Side-chain changes in a nanobody designed against a Nitrosopumilales histidine kinase domain-containing protein

Target, the histidine kinase domain-containing protein from Nitrosopumilales: MPTADVKISCDPIRMTLVFTNLLTNAIDAINGSGAISVKVKQTKNKIIIDFENSGPTIPQDIMEKIFDPLFTTKSNGTGLGLPTCKKIVRQHNGDISVKNNPTTFTIELPQ

Starting nanobody, numbered sequentially along the chain: EVQLVESGGGLVQAGGSLRLSCVASGITISNNLLAWYRQPPGNERDWVATIKKKYEVYADSVKGRFTVSRDNAKNTLYLQMNSLEPEDTATYYCWDHKAIIWGQGTLVTVSS

Predicted complex (target, then binder):
């Protein structure tokens, strides 16, 4: 996609990969039982996307490490890991974060 | 060559229904994460729905009105769109996450 989408300096293919990778993680986390919610909020300056699932919480001791490339080398079958997702989001001047209760991955992108 | 070809778009009155198809060739779509996106005129592509295995996830704006499904024997992804609103006007694209590929799109116009 050319840069005619001028409000966000983004690579649509790479951002679509991030979005669908987080969806895959949510689907896999509920493992045949549970709920998934995807919420998109758009403010004047930001797009915020929450990927919520009712699956297991992320252990607190790895919460800050799950985006670190030194602590994960595994792909979950799609060729992308969470560190690669963070790299792509950061390349678009955004941020990715995670919280528990419920388990939620959040992407923030400037608009 | 790997291709996704969308069809089934057209002009429809508000409150009407359409069913879109996306036929895949050169790949087998069974068990892939497949999605529908839409691009309203002059806007970014927005996510509509995703299917993987037996799970379906929908954007809030279409929940309860749209249903995503697939027929593995026909290598085809579907989007059933009911209770259409003028805000649903867009070019609709299918996406295969494994192949990292878009279709060419099919235009849906909903008139009031």
């Amino acid at each position: 996609m050319p840069t005619a989408d001028v409000k966000i300096s983004c690579d649509p293919i790479r951002m679509t990969l991030v979005f669908t990778n987080l969806l895959t993680n949510a689907i896999d986390a509920i493992n045949g039982s549970g709920a998934i919610s995807v919420k998109v909020k758009q403010t004047k300056n930001k797009i915020i996307i929450d990927f919520e699932n009712s699956g297991p919480t992320i252990p607190q001791d790895i919460m800050e490490k799950i985006f670190d490339p030194l602590f994960t080398t595994k792909s979950n079958g799609t060729g992308l890991g969470l560190p690669t997702c963070k790299k792509i989001v950061r390349q678009h001047n955004g941020d990715i974060s995670v919280k528990n209760n419920p388990t939620t991955f959040t992407i923030e992108l400037p608009q | 060559e790997v291709q996704l070809v969308e069809s089934g778009g057209g002009l429809v009155q508000a409150g009407g229904s359409l069913r879109l198809s996306c036929v895949a060739s050169g790949i087998t779509i069974s068990n892939n994460l497949l999605a529908w996106y839409r691009q309203p005129p002059g806007n970014e592509r927005d996510w509509v729905a995703t299917i993987k295995k037996k799970y379906e996830v929908y954007a809030d704006s279409v929940k309860g009105r749209f249903t995503v499904s697939r027929d593995n024997a026909k290598n085809t992804l579907y989007l059933q769109m009911n209770s259409l609103e003028p805000e649903d006007t867009a070019t609709y694209y299918c996406w295969d996450h494994k192949a990292i590929i878009w279709g060419q799109g099919t235009l849906v116009t909903v008139s009031s």

All structures and binding effects described here were computed, and none were measured.

The first step introduced L33I/K52Q into the binder, and predicted affinity turned out lower. In the starting design, L33 of CDR1 had rested against target T20 and T24, while K52 of CDR2 lay on target I27 and formed a salt bridge with D28. Glutamine lacks the charge for that bridge, but the variant could not be placed reliably on the target, so its contacts were unknown.

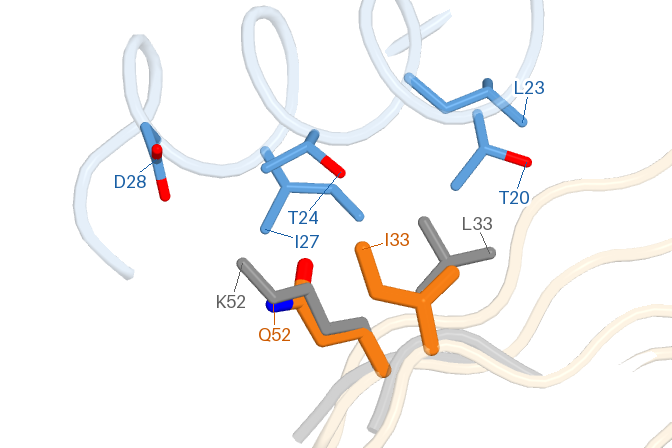
L33I/K52Q near target T20, T24, I27 and D28, with old side chains gray, new ones orange and target residues blue. Only one of the repeated predictions is pictured each time, with dashes for its possible hydrogen bonds; the description keeps to bonds found in a majority of the models.

Swapping L33I/K52R into the starting design left it a weaker predicted binder. Arginine preserved the positive charge that had paired with target D28, yet no dependable complex emerged. Suspicion therefore fell on the shared L33I, although arginine might also have fitted poorly.

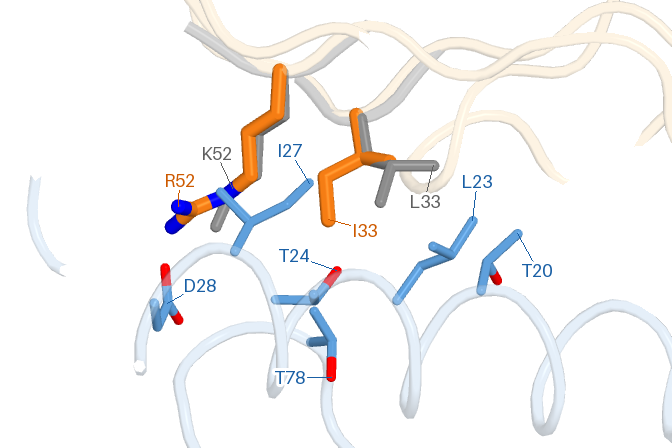
L33I/K52R laid onto the earlier design's pose, near target T20, T24, I27 and D28.

With L33Y/H97F, the binder was expected to bind less tightly. H97, in CDR3, had touched target L17 and T20 and hydrogen-bonded to the latter. Phenylalanine cannot make that bond, and tyrosine added bulk at position 33. Either could have been responsible, and the binding geometry remained uncertain.

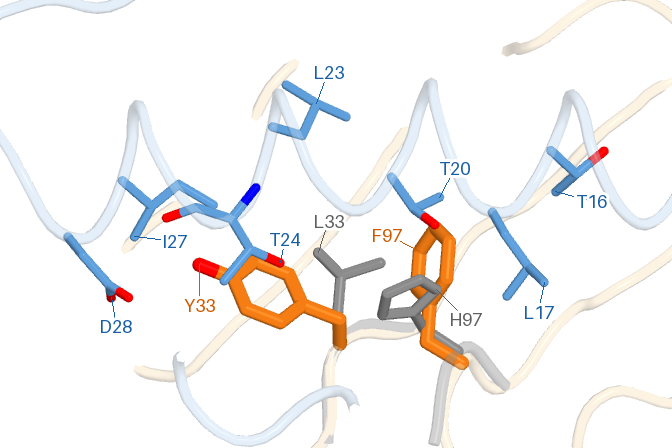
L33Y/H97F laid onto the earlier design's pose, near target L17, T20 and T24.

In terms of predicted binding, L33I alone was a setback from the starting design, and it gave no trustworthy pose. Isoleucine matches leucine in size but branches closer to the backbone, which perhaps crowded the space beside target T20 and T24. This change could by itself have accounted for both earlier losses that included it.

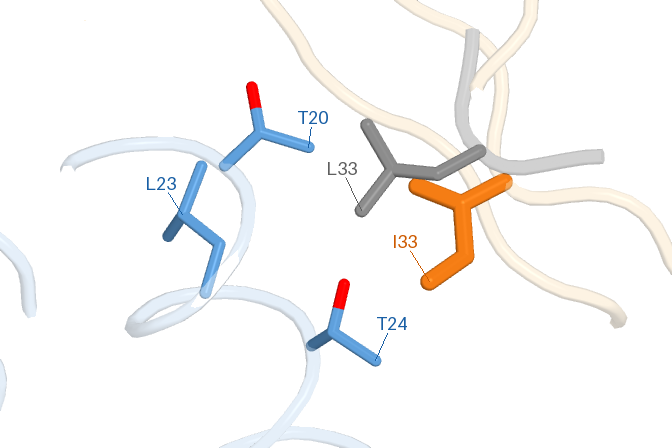
L33I beside target T20, L23 and T24.

Computed affinity following L33I/W95F was lower. The binder's W95, in CDR3, had covered target T16 and L17, and phenylalanine offered a smaller ring. With L33I present and the complex unresolved, the effect of that ring could not be separated out.

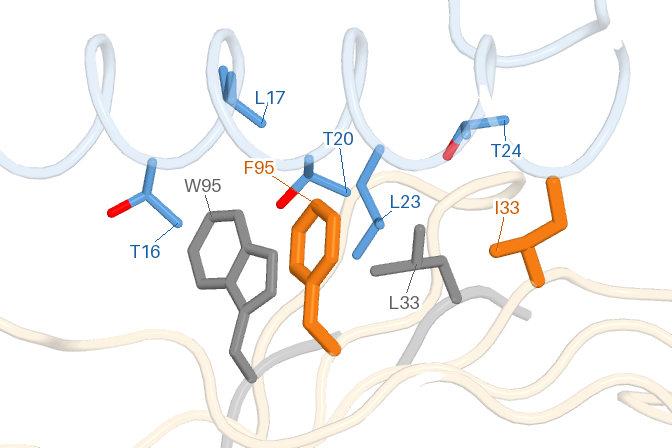
L33I/W95F near target T16, L17, T20 and T24.

Introducing T50V/H97Q made for a weaker binder in the prediction, without a well-defined placement. T50, in CDR2, had sat against target L23, and valine kept its shape while removing its hydroxyl. Glutamine could in principle have replaced the histidine's hydrogen bond to target T20. The starting sequence remained the working design.

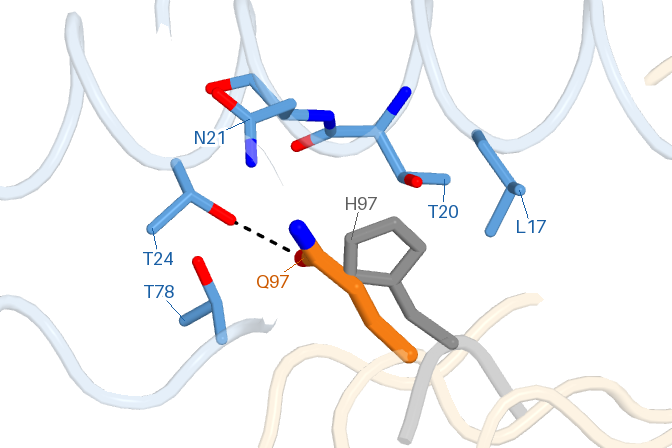
H97Q near target L17, T20 and N21.

With K52Y/H97Q, the binder was expected to bind more tightly, and this became the working design. Binder Y52 lay across target T24 and I27, while Q97 kept the hydrogen bond to T20 but gave up the histidine's packing. The salt bridge to target D28 passed to the binder's K53, and binder V57 gained contact with target L23. The ring plausibly covered the helix surface better than lysine had, while its neighbour took over the charge pairing, although neither change was tested alone. Glutamine was evidently acceptable at 97 here, so either T50V had caused the preceding loss or Y52 compensated for a cost of Q97.

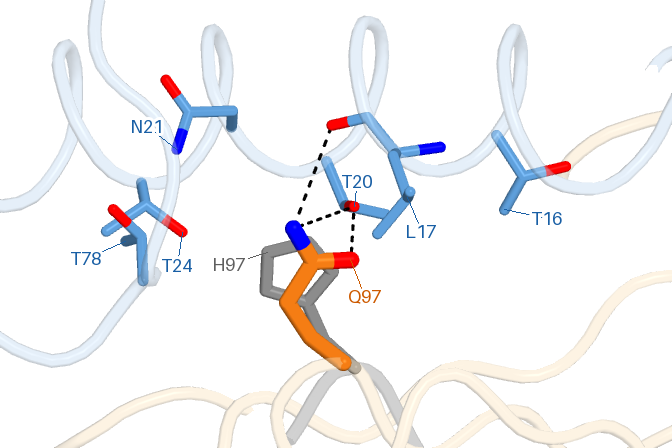
H97Q near target L17, T20 and T24.

For modelled binding, Y55Q in CDR2 was an improvement over the working design and was carried forward. The tyrosine had touched target I27, I30 and G32 and hydrogen-bonded to the backbone of G32 and S33. Glutamine retained only the two isoleucine contacts. Elsewhere, binder K54 lost contact with target G32 and binder V57 gained target I36. The contacts did not readily explain the gain, though a slimmer side chain may have let CDR2 settle onto the hydrophobic surface.

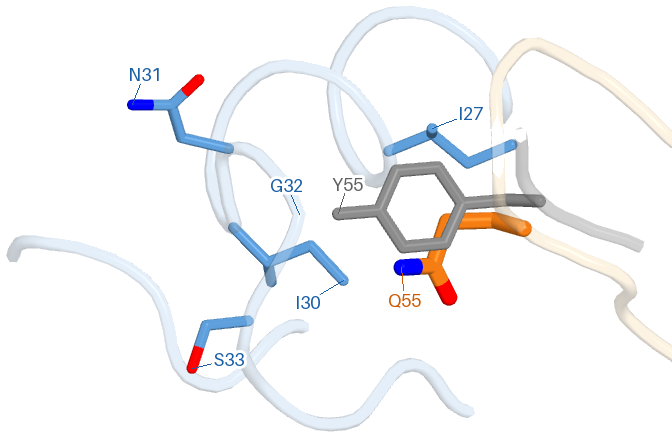
Y55Q beside target I27, I30, G32 and S33.

Predicted affinity after Y52D turned out much lower, and no credible complex was obtained. Aspartate removed the ring that had covered target T24 and I27 and would have brought a negative charge near target D28, both likely penalties.

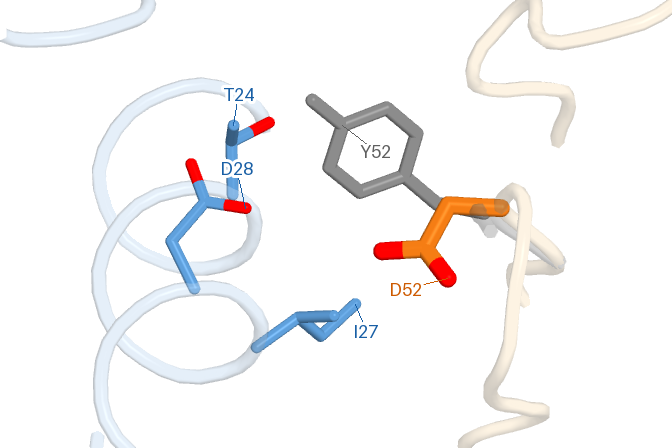
Y52D laid onto the earlier design's pose, near target T24, I27 and D28.

Swapping in K53Y left a far weaker predicted binder that could not be positioned with confidence. Since K52 had been replaced, binder K53 had supplied the salt bridge to target D28. Tyrosine could not do so, which suggested that this site needed a positive partner.

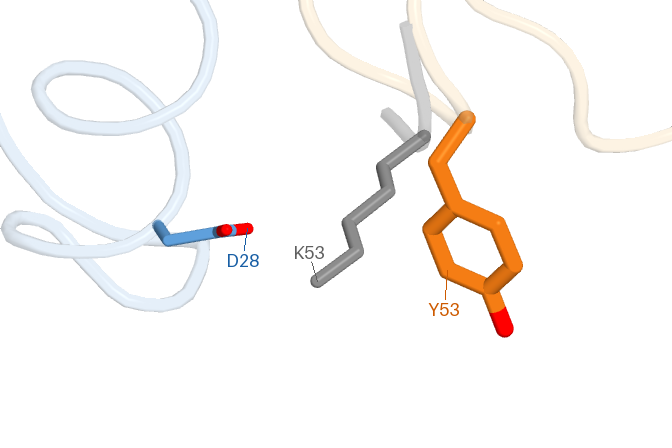
K53Y laid onto the earlier design's pose, near target D28.

With Y52K, which restored the original residue, the binder was expected to bind much less tightly, and its pose became uncertain. With K53 already serving target D28, a second lysine probably added little while sacrificing the ring's cover of T24 and I27. This supported a real contribution from Y52 in the working design.

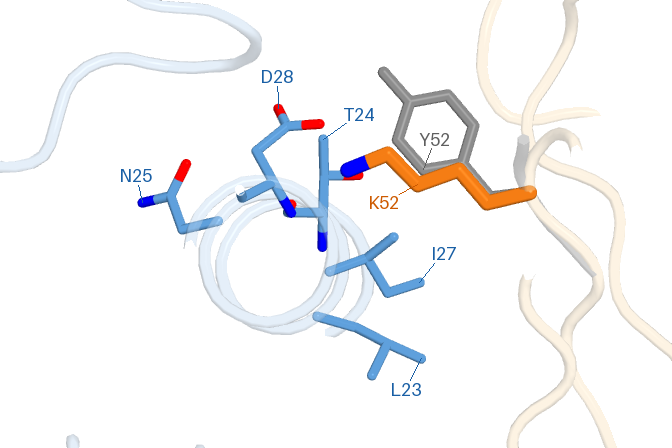
Y52K laid onto the earlier design's pose, near target T24, I27 and D28.

In predicted binding, I100E in CDR3 was neither a clear gain nor a clear loss, and it was not kept. Glutamate touched target L17 as isoleucine had, presumably through its methylene groups. The pose shifted, however, and binder Q97 lost its hydrogen bond to target T20. Position 100 seemed exposed enough to accommodate a charge.

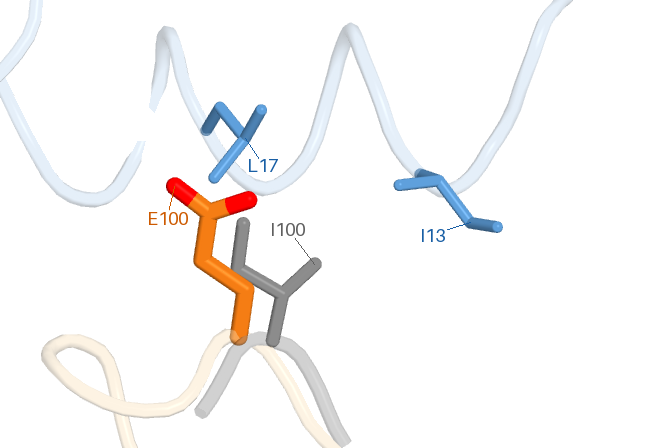
I100E beside target I13 and L17.

Modelled affinity following Q55E/V57A fell sharply, with no reliable structure of the complex. Binder Q55 had lain against target I27 and I30, and V57 against L23, I27 and I36. Placing a charge beside the isoleucines and trimming a well-packed valine were both plausible causes, and the pairing did not distinguish them.

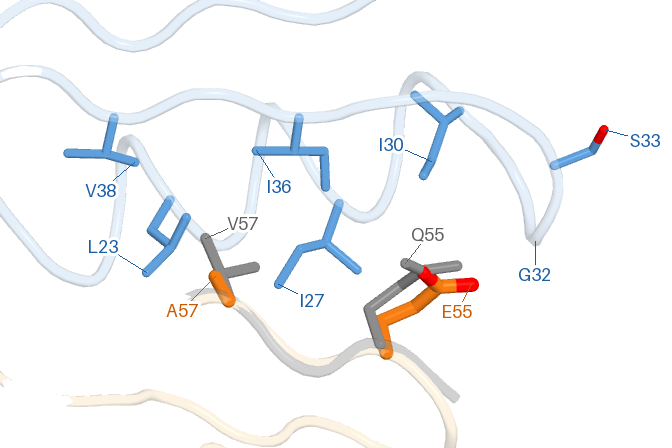
Q55E/V57A laid onto the earlier design's pose, near target L23, I27, I30 and I36.

Substituting T50N produced a much weaker binder in the computation, again without a settled pose. Asparagine would have presented a polar amide to target L23 in place of threonine's compact, partly nonpolar side chain. Since the variant carrying valine had also lost ground, the site may have suited threonine's particular combination of shape and hydroxyl.

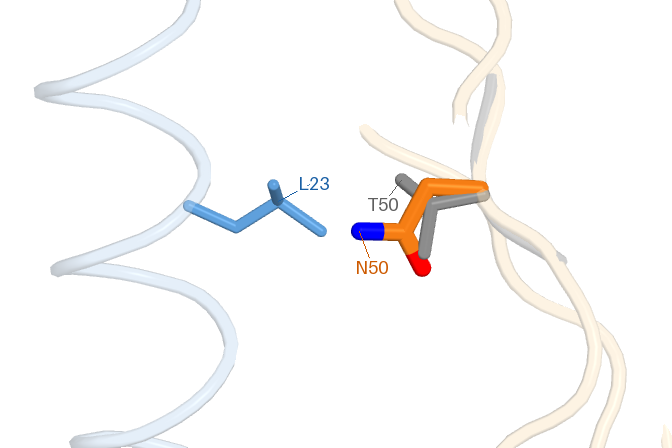
T50N laid onto the earlier design's pose, near target L23.

With Y52W/I100L, binding was expected to be far weaker, and the binder's placement was unresolved. Tryptophan may have been too large for the tyrosine's site on target T24 and I27. Leucine at 100, facing target L17, seemed the milder change given that glutamate had been tolerated there, but neither was isolated.

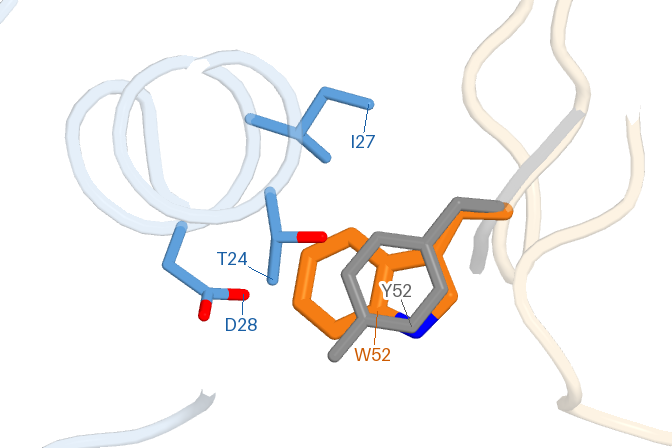
Y52W laid onto the earlier design's pose, near target T24, I27 and D28.

In terms of predicted binding, L33A/I100V was an advance on the working design and replaced it. Binder A33 only grazed target T20 and T24, where leucine had packed, while V100 maintained contact with target L17. Binder Q97 gained packing on L17 and a hydrogen bond to its backbone. The two smaller side chains may have let CDR3 approach the helix more closely, which would fit the earlier signs of crowding at 33, but the credit belonged to the pair.

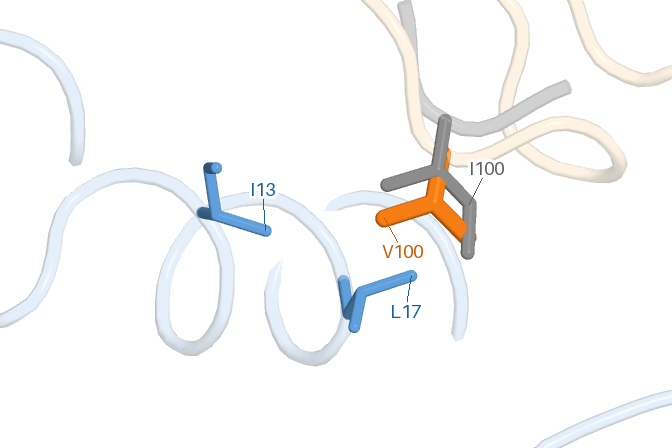
I100V beside target I13 and L17.

The best design overall thus carried L33A/K52Y/Y55Q/H97Q/I100V. It was predicted to bind far better than the start, through a confidently modelled interface.

Final sequence: EVQLVESGGGLVQAGGSLRLSCVASGITISNNALAWYRQPPGNERDWVATIYKKQEVYADSVKGRFTVSRDNAKNTLYLQMNSLEPEDTATYYCWDQKAVIWGQGTLVTVSS

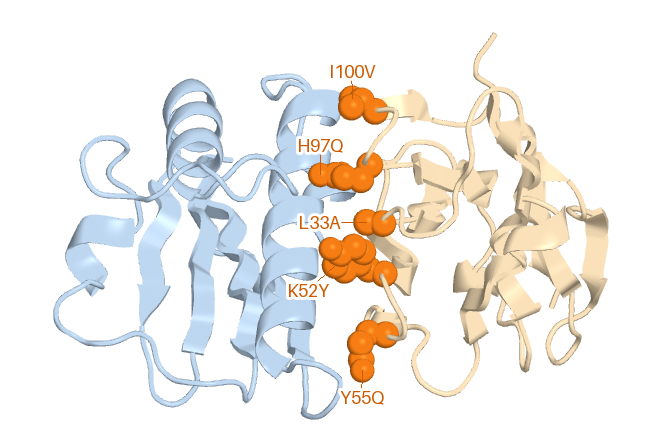
The final complex, with the target pale blue, the binder pale orange and side chains that differ from the start as orange spheres.

Taken together, the predictions favored close, largely nonpolar cover of the target's helical face from T16 to I30. In CDR2, this meant threonine at 50 against L23, tyrosine at 52 over T24 and I27, lysine at 53 for D28, neutral glutamine at 55 beside I27 and I30, and valine at 57 against L23, I27 and I36. Around target L17 and T20, they favored a hydrogen-bonding glutamine at binder position 97, with alanine at 33 and valine at 100 as a pair.

The rest of the modelled interface was not tested individually. Binder Y37, W95 and W102 covered target T16, with W95 also on L17, while binder W47 lay on target F19, L23 and V38, and binder D60 paired with target K39. Binder E44 touched target K7, and binder D46 sat near the like charge of target D5.

The predictions disfavored isoleucine at binder position 33, asparagine at 50, aspartate or lysine in place of Y52, and replacing the charge at 53 with tyrosine. On the weaker evidence of paired changes, they also argued against larger rings at 33 or 52, valine at 50, phenylalanine at 97, and an acid at 55 combined with a shortened side chain at 57.